Mutations in a minibinder against a C_GCAxxG_C_C family protein

The binder, a helical minibinder of 63 residues, covered a surface of the target formed by helical segments near its C-terminus and by several adjoining loops. On this part of the target, a C_GCAxxG_C_C family protein, nonpolar side chains lay among lysines, arginines and an aspartate. All structures and changes in binding described here were computed from predicted interfaces, and none was measured.

Target sequence: MSEVEKAVSCFNEGFMCSQAVLSAYAEQFGLDHEAALRVSAAFGGGMGRMGETCGAVTGAFMVIGLKYGRTAVQDTQSHEKTTRLVKEFVDRFKSINGSILCRELLGCDLSTPDGLKTFVDKKLRDSLCAKFVRDAAEIVEQLLK

Starting binder sequence: KLERKVERLIESELERRVVEEYKRKGVDVEDRYIALQTARQEGLSGQESADYIEEFLREVMMI

In silico complex, binder last:
């Protein structure tokens, strides 16, 4: 099963979009599965259900950082590469989906009762969020090459 | 207390069973309240209301 398929499968199981994307790559880059689920858990619903940055996007950022992120202040090359890949990810994700904000991607704000109603009634988890998870994982897969 | 508001909104044993199941699953009282209030806004009753509330609460657990 590809990492993209693992991410989509994890999301379909009921995990949040950030958990799905990060956990699909985590062990490959030395982060155990439980830790990946825990650290990414805060980013679901556009960061704690506030409708901010999409969890599929922040999950992708965490994957990029996990592989390329600097661990020493003087490691300028890792820092610059991580920043460049994040910007490239955002450009590609916006090109496909128009935004990186949960409330803009869904057309509703999960932090409000009306937004929750719309999300449930229109089945946006399955019709939109699953697509965002797949798109994010596919972009990350290409960038990691 | 928001739990009392939830109790007052429950209109049937069908709804009560769903609400209590999801309370046991750990769904916050605010989300249970919103699910019930939304069902009232939609004019739902009986099995239709219980099914709606169940779907609502199942979705909320995943965000």
């Amino acid at each position: 099963m590809s990492e993209v398929e693992k991410a989509v499968s994890c999301f379909n199981e009921g995990f949040m979009c950030s958990q799905a994307v990060l956990s699909a790559y985590a062990e490959q880059f030395g982060l155990d599965h439980e830790a990946a689920l825990r650290v990414s858990a805060a980013f679901g619903g556009g960061m704690g259900r506030m409708g901010e940055t999409c969890g599929a996007v922040t999950g992708a950022f965490m994957v990029i950082g996990l592989k390329y992120g600097r661990t020493a202040v003087q490691d300028t090359q890792s820092h610059e590469k991580t920043t460049r890949l994040v910007k490239e990810f955002v450009d590609r994700f916006k090109s496909i989906n128009g935004s990186i904000l949960c409330r803009e991607l869904l057309g509703c704000d999960l932090s409000t009762p009306d937004g929750l109603k719309t999300f449930v009634d229109k089945k946006l988890r399955d019709s939109l969020c699953a697509k965002f998870v797949r798109d994010a994982a596919e972009i990350v897969e290409q960038l990691l090459k | 207390k928001l739990e009392r508001k939830v109790e007052r909104l429950i209109e049937s044993e069908l709804e009560r069973r769903v609400v209590e199941e999801y309370k046991r699953k750990g769904v916050d009282v605010e989300d249970r309240y919103i699910a019930l209030q939304t069902a009232r806004q939609e004019g739902l009753s009986g099995q239709e209301s219980a099914d709606y509330i169940e779907e609502f609460l199942r979705e909320v657990m995943m965000i």

In the starting model, the binder's third helix set Ile34 against target Pro113 and Thr38 against target Lys117, while its Asp31 and Glu42 formed salt bridges with target Arg49 and Lys117, respectively. From the binder's fourth helix, Tyr52 hydrogen-bonded to target Asp121, Glu55 paired with target Lys123, Phe56 covered target Leu116 and Val120, and Glu59 also leaned on Val120. At the end of the binder, Met62 met target Gly14 and Arg125, and Ile63 lay against target Arg49, Leu110 and Phe119. Each round was built on and compared with the parent sequence, meaning the best design up to that point.

In round 1, E59S was predicted to be harmless, leaving binding about the same. The binder's glutamate had rested against target Val120, which the shorter serine only grazed. The acidic side chain therefore seemed to offer little net benefit at this position. The parent sequence stayed as it was.

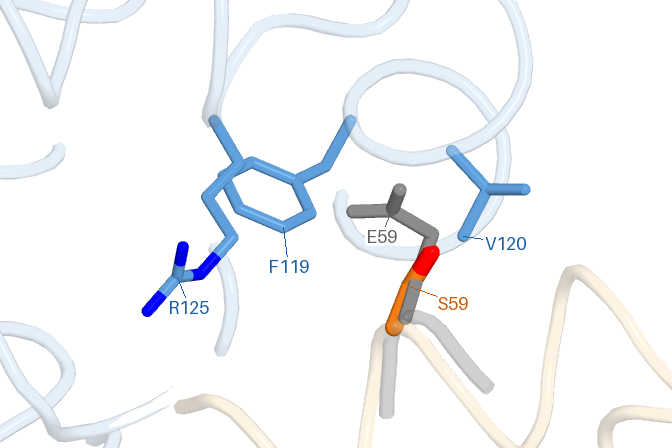
E59S near target Phe119, Val120 and Arg125, with the old side chain in gray, the new one in orange and target residues in blue. The close-ups each come from a single predicted structure, whose polar contacts are dashed; the text follows the consensus of the predictions, so the two can differ.

Round 2 introduced T38I, and the variant was predicted to bind more tightly. Both threonine and isoleucine lay against target Lys117. Lysine carries its charge at the end of a hydrocarbon chain, and a larger, fully nonpolar neighbor probably suited that chain better than one bearing a hydroxyl group. T38I was carried forward.

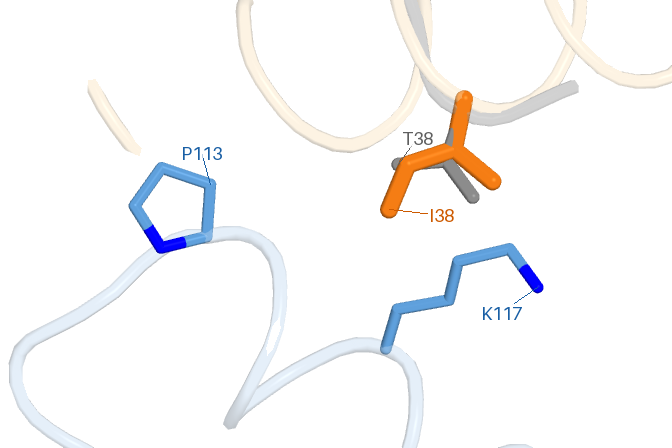
T38I beside target Pro113 and Lys117.

E42F, in round 3, was predicted to be harmful. Binder Glu42 had both lain along target Lys117 and paired with its positive charge. Phenylalanine preserved the packing but could not form the salt bridge, whose loss was the likely cost. Glu42 was retained.

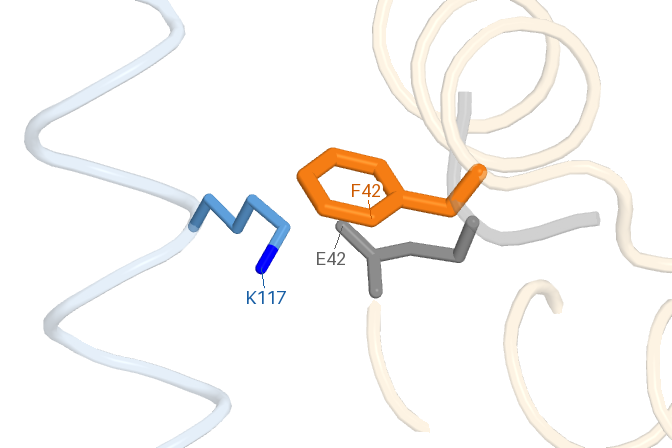
E42F beside target Lys117.

Round 4 tested I38D, which was predicted to bind more weakly than the parent sequence. Aspartate still touched target Lys117 but formed no salt bridge with it. Elsewhere, binder Glu42 lost its packing against that lysine and came near the like charge of target Asp121, while binder Val60 gained contact with target Leu116. Reduced nonpolar contact at position 38 and repulsion between acids may both have contributed, and Ile38 stayed.

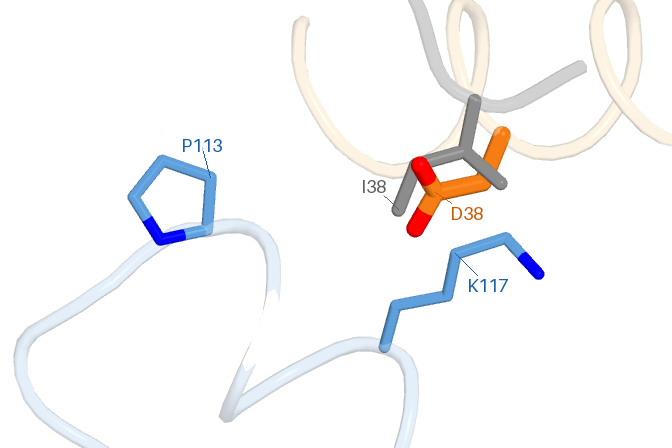
I38D with target Pro113 and Lys117.

The mutation in round 5, E59V, was predicted to be helpful. Where the binder's glutamate had engaged only target Val120, valine fitted against both Val120 and Phe119. Since serine had removed the same charge without benefit, the gain probably came from matching a nonpolar side chain to this hydrophobic patch. E59V joined T38I in the parent sequence.

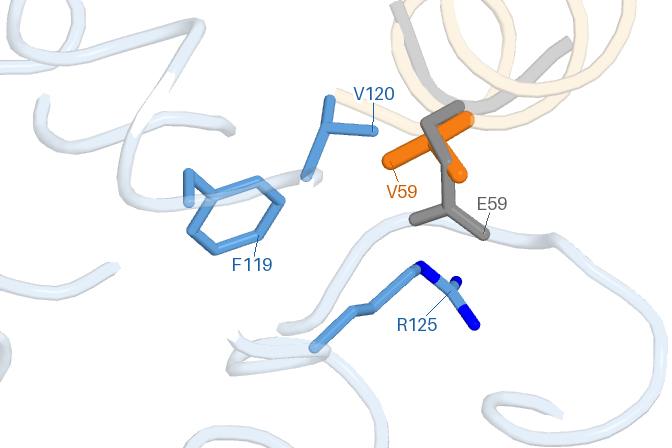
E59V near target Phe119, Val120 and Arg125.

With I63R in round 6, the design was predicted to bind far more weakly. The binder's terminal isoleucine had nestled among target Arg49, Leu110 and Phe119, whereas arginine made only glancing contact with target Met16 and Phe119. A long, positively charged side chain appeared ill suited to a largely nonpolar site already bordered by an arginine. The mutation was dropped.

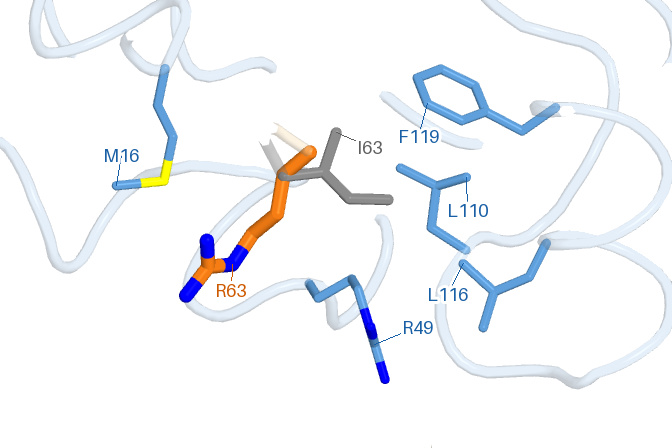
I63R among target Met16, Arg49, Leu110, Leu116 and Phe119.

Round 7 combined D31R and E55N, and the pair was predicted to be harmful. Binder Arg31 still touched target Arg49, but the former salt bridge gave way to two neighboring positive charges. Binder Glu55 by now only brushed target Val120 and Lys123, and asparagine kept just the faint contact with Val120. The charge reversal seemed the likelier cause, although neither mutation was tested alone. Neither was kept.

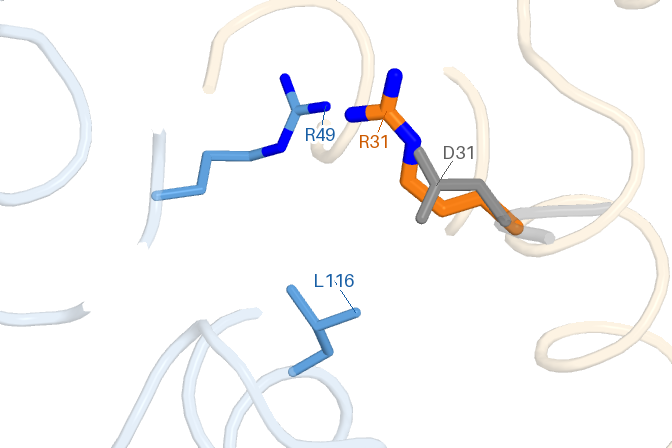
D31R near target Arg49 and Leu116.

In round 8, E48P was predicted to be very harmful. Glu48, in the binder's fourth helix, had made no stable contact with the target, yet the variant could not be placed reliably on it. Proline lacks the backbone amide hydrogen used in helical hydrogen bonding, so it may have distorted a helix that carried much of the interface. The parent sequence kept Glu48.

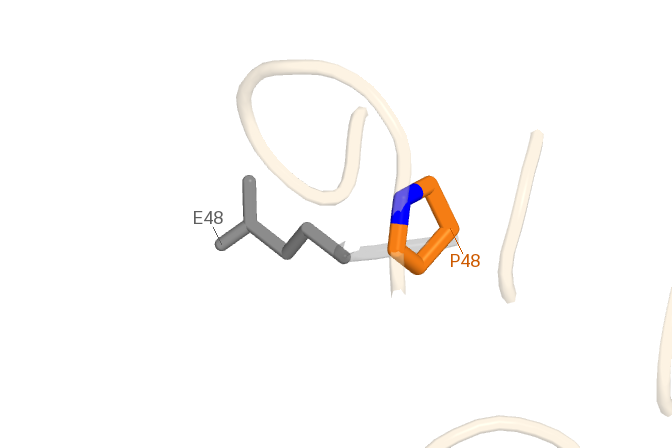
E48P with the variant superimposed on the pose of the parent sequence, and no target residue near enough to draw.

Predicted binding was essentially unchanged by S45K in round 9. This position lay in the loop preceding the binder's fourth helix, and neither serine nor lysine engaged the target consistently, which probably explained the tolerance for added length and charge. The mutation was not adopted.

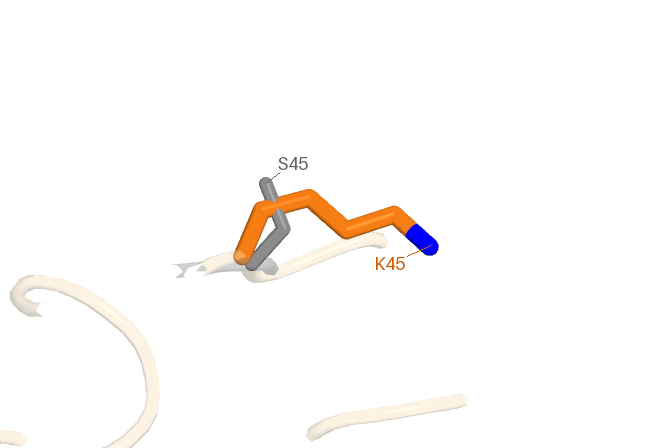
S45K, with no target residue close enough to show.

Round 10 applied I38D to the parent sequence that now held Val59, and it was again predicted to be harmful. Aspartate remained against target Lys117, binder Glu42 approached target Asp121, and binder Val60 picked up target Leu116. This time Glu42 lost no packing, suggesting that the loss seen in round 4 was not needed for the penalty. Isoleucine was kept.

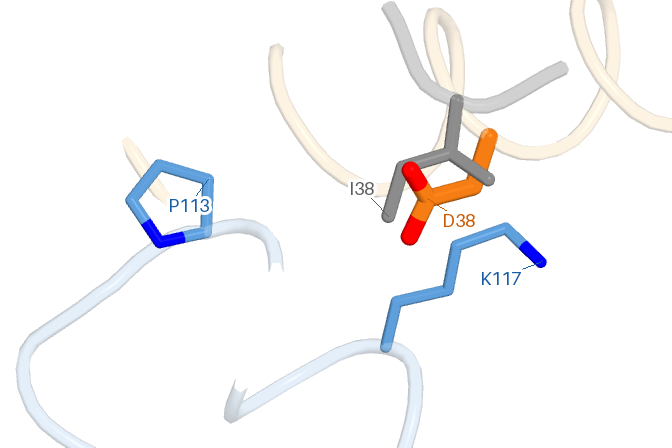
I38D in the Val59 background, beside target Pro113 and Lys117.

Y52H and F56D were made together in round 11, giving a variant predicted to bind far more weakly. In the parent sequence, Tyr52 had hydrogen-bonded to target Asp121 and Phe56 had covered target Leu116 and Val120. The variant had no dependable bound arrangement from which to read new contacts. A charge facing the hydrophobic patch and a shorter reach toward Asp121 were both plausible causes, but they could not be separated. Both mutations were discarded.

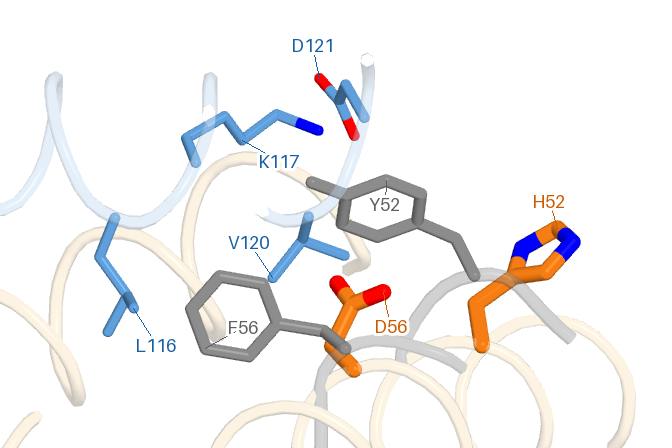
Y52H and F56D with target Leu116, Lys117, Val120 and Asp121.

Round 12 brought Q41E, which was predicted to be harmless but no improvement. Although it adjoined Glu42 in the binder's third helix, position 41 had no lasting contact with the target as either an amide or an acid. The parent sequence was unchanged.

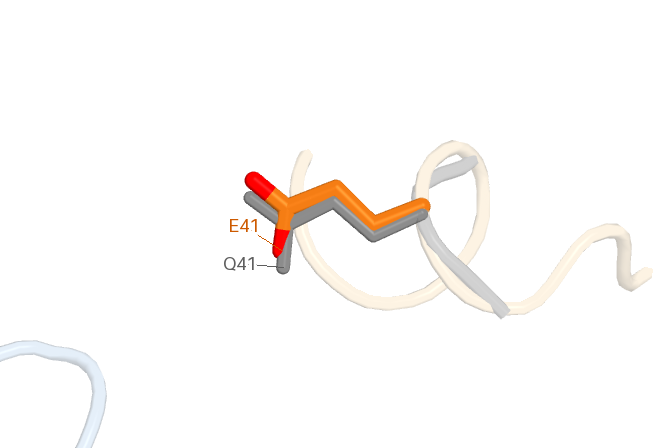
Q41E, with no target residue within drawing range.

The L14E variant of round 13 was predicted to bind about as well as the parent sequence. Exchanging a nonpolar side chain for a charged one was a substantial chemical change, but this site in the binder's second helix stayed out of the interface with either residue. Leu14 remained.

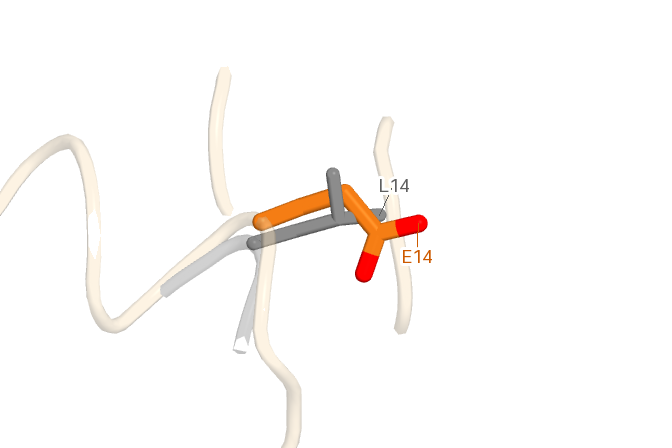
L14E, too far from the target for any of its residues to appear.

K5R, in round 14, was likewise predicted to be neutral. It conserved a positive charge in the binder's first helix, where neither lysine nor arginine held a contact with the target. It was not carried forward.

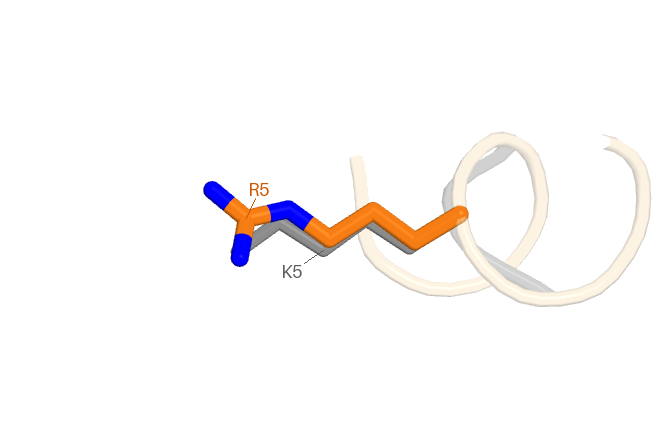
K5R, with no target residue nearby to draw.

In round 15, Y52G was predicted to be severely harmful. Glycine removed the binder side chain that had hydrogen-bonded to target Asp121, and the complex could no longer be modelled with confidence. Position 52 thus mattered even with binder Phe56 intact. The hydrogen bond may not have been the whole reason, because glycine also lacks the aromatic ring and tends to destabilize helices. Tyr52 was retained.

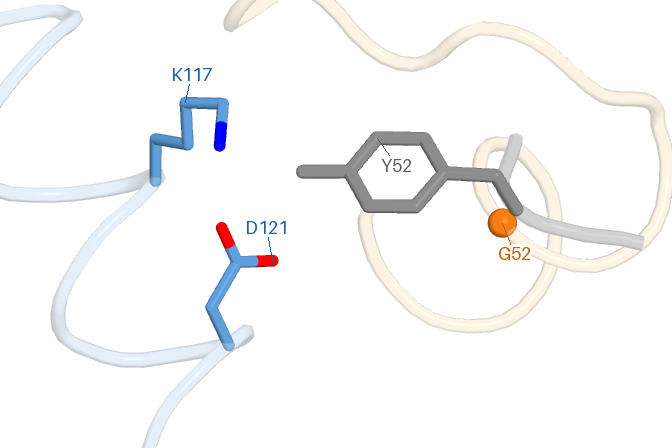
Y52G near target Lys117 and Asp121.

Round 16 tested F56W, and the design was predicted to bind much more weakly. Tryptophan lay against target Leu116 and Val120 just as phenylalanine had, so the contacts did not explain the result. One possibility was that the bulkier ring fitted poorly between the binder's fourth helix and the target. Phe56 stayed in place.

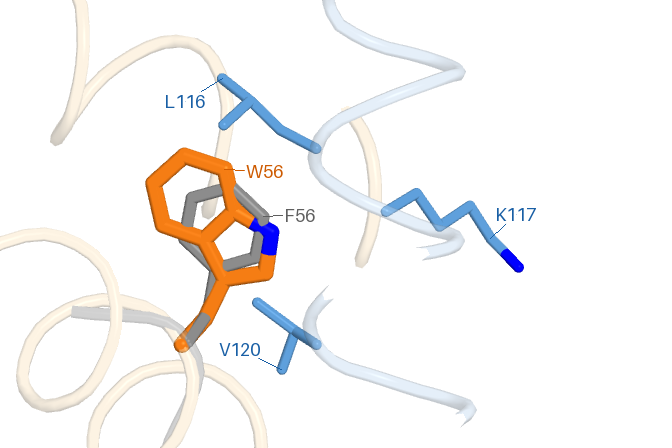
F56W with target Leu116, Lys117 and Val120.

Together, K1S and V27A in round 17 were predicted to be helpful. Both lay in loop regions of the binder, and neither position made a persistent target contact before or after. Elsewhere, binder Val60 gained a backbone hydrogen bond to target Arg49. A small shift in the binder's shape or seating might have allowed this bond, but the link was uncertain and neither mutation could be credited alone. Both entered the parent sequence.

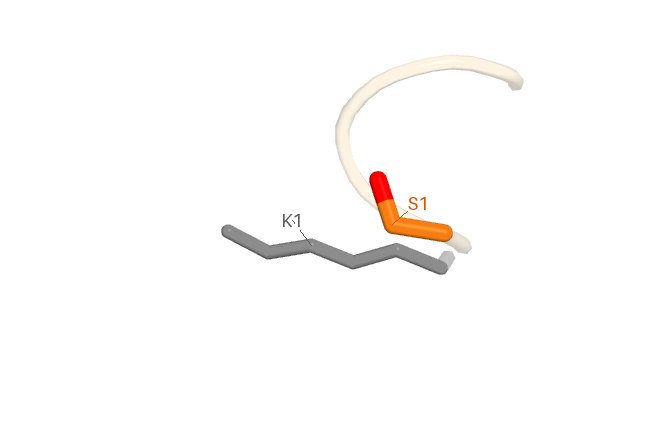
K1S, with no target residue close enough to include.

M62W, in round 18, was predicted to weaken binding. The binder's methionine had fitted against target Gly14 and Arg125, whereas tryptophan lost Arg125 and merely skimmed target Gly14 and Met16. Binder Ile63 gained a backbone hydrogen bond to target Arg49, apparently too little to compensate. A flexible side chain probably followed this surface better than a broad, rigid ring, and Met62 was kept.

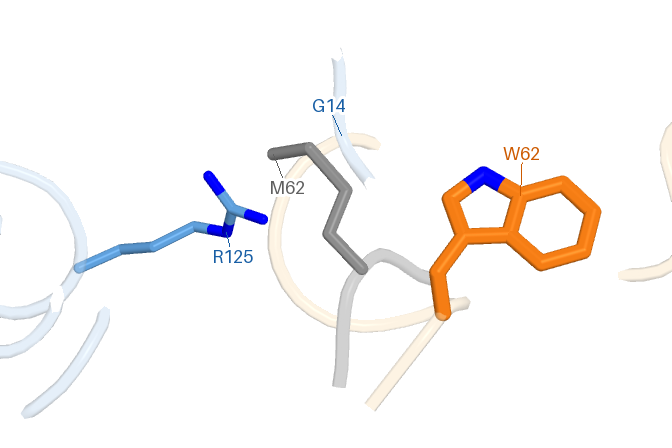
M62W near target Gly14 and Arg125.

The best design overall was that of round 17, which carried K1S, V27A, T38I and E59V. It was predicted to bind far more tightly than the starting design, and its interface was modelled with confidence.

Final binder sequence: SLERKVERLIESELERRVVEEYKRKGADVEDRYIALQIARQEGLSGQESADYIEEFLRVVMMI

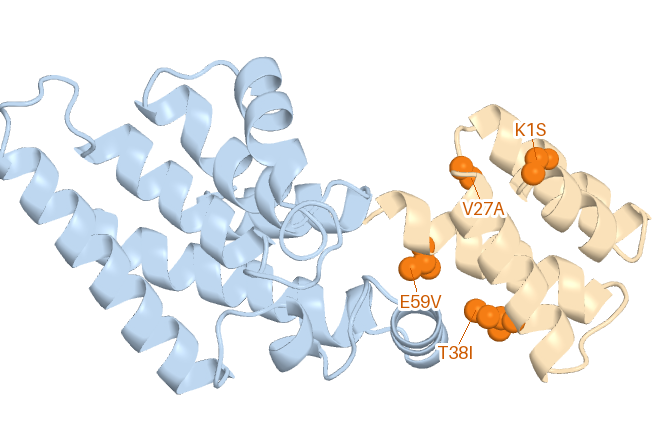
The whole final complex, with the target in pale blue, the binder in pale orange and the side chains that differ from the start as orange spheres.

Overall, the predictions favored a binder that met the target's hydrophobic patch with nonpolar side chains of suitable size: Phe56 on target Leu116 and Val120, Val59 on target Phe119 and Val120, and Ile63 among target Arg49, Leu110 and Phe119. They also favored flexible Met62 against target Gly14 and Arg125, and nonpolar Ile38 along target Lys117. Binder Ile34 remained on target Pro113, although it was never varied. Around these contacts, the preferred design offered complementary polar groups, with acids at binder positions 31 and 42 for target Arg49 and Lys117, Tyr52 for target Asp121, and a backbone hydrogen bond between binder Val60 and target Arg49.

On the binder, the predictions disfavored aspartate at 38, arginine at 63, tryptophan at 56 or 62, and phenylalanine in place of the acid at 42. They also weighed against proline at 48 and glycine at 52, both poor helix formers. Arginine at 31 and aspartate at 56 looked worth avoiding as well, though each was tested only alongside another mutation.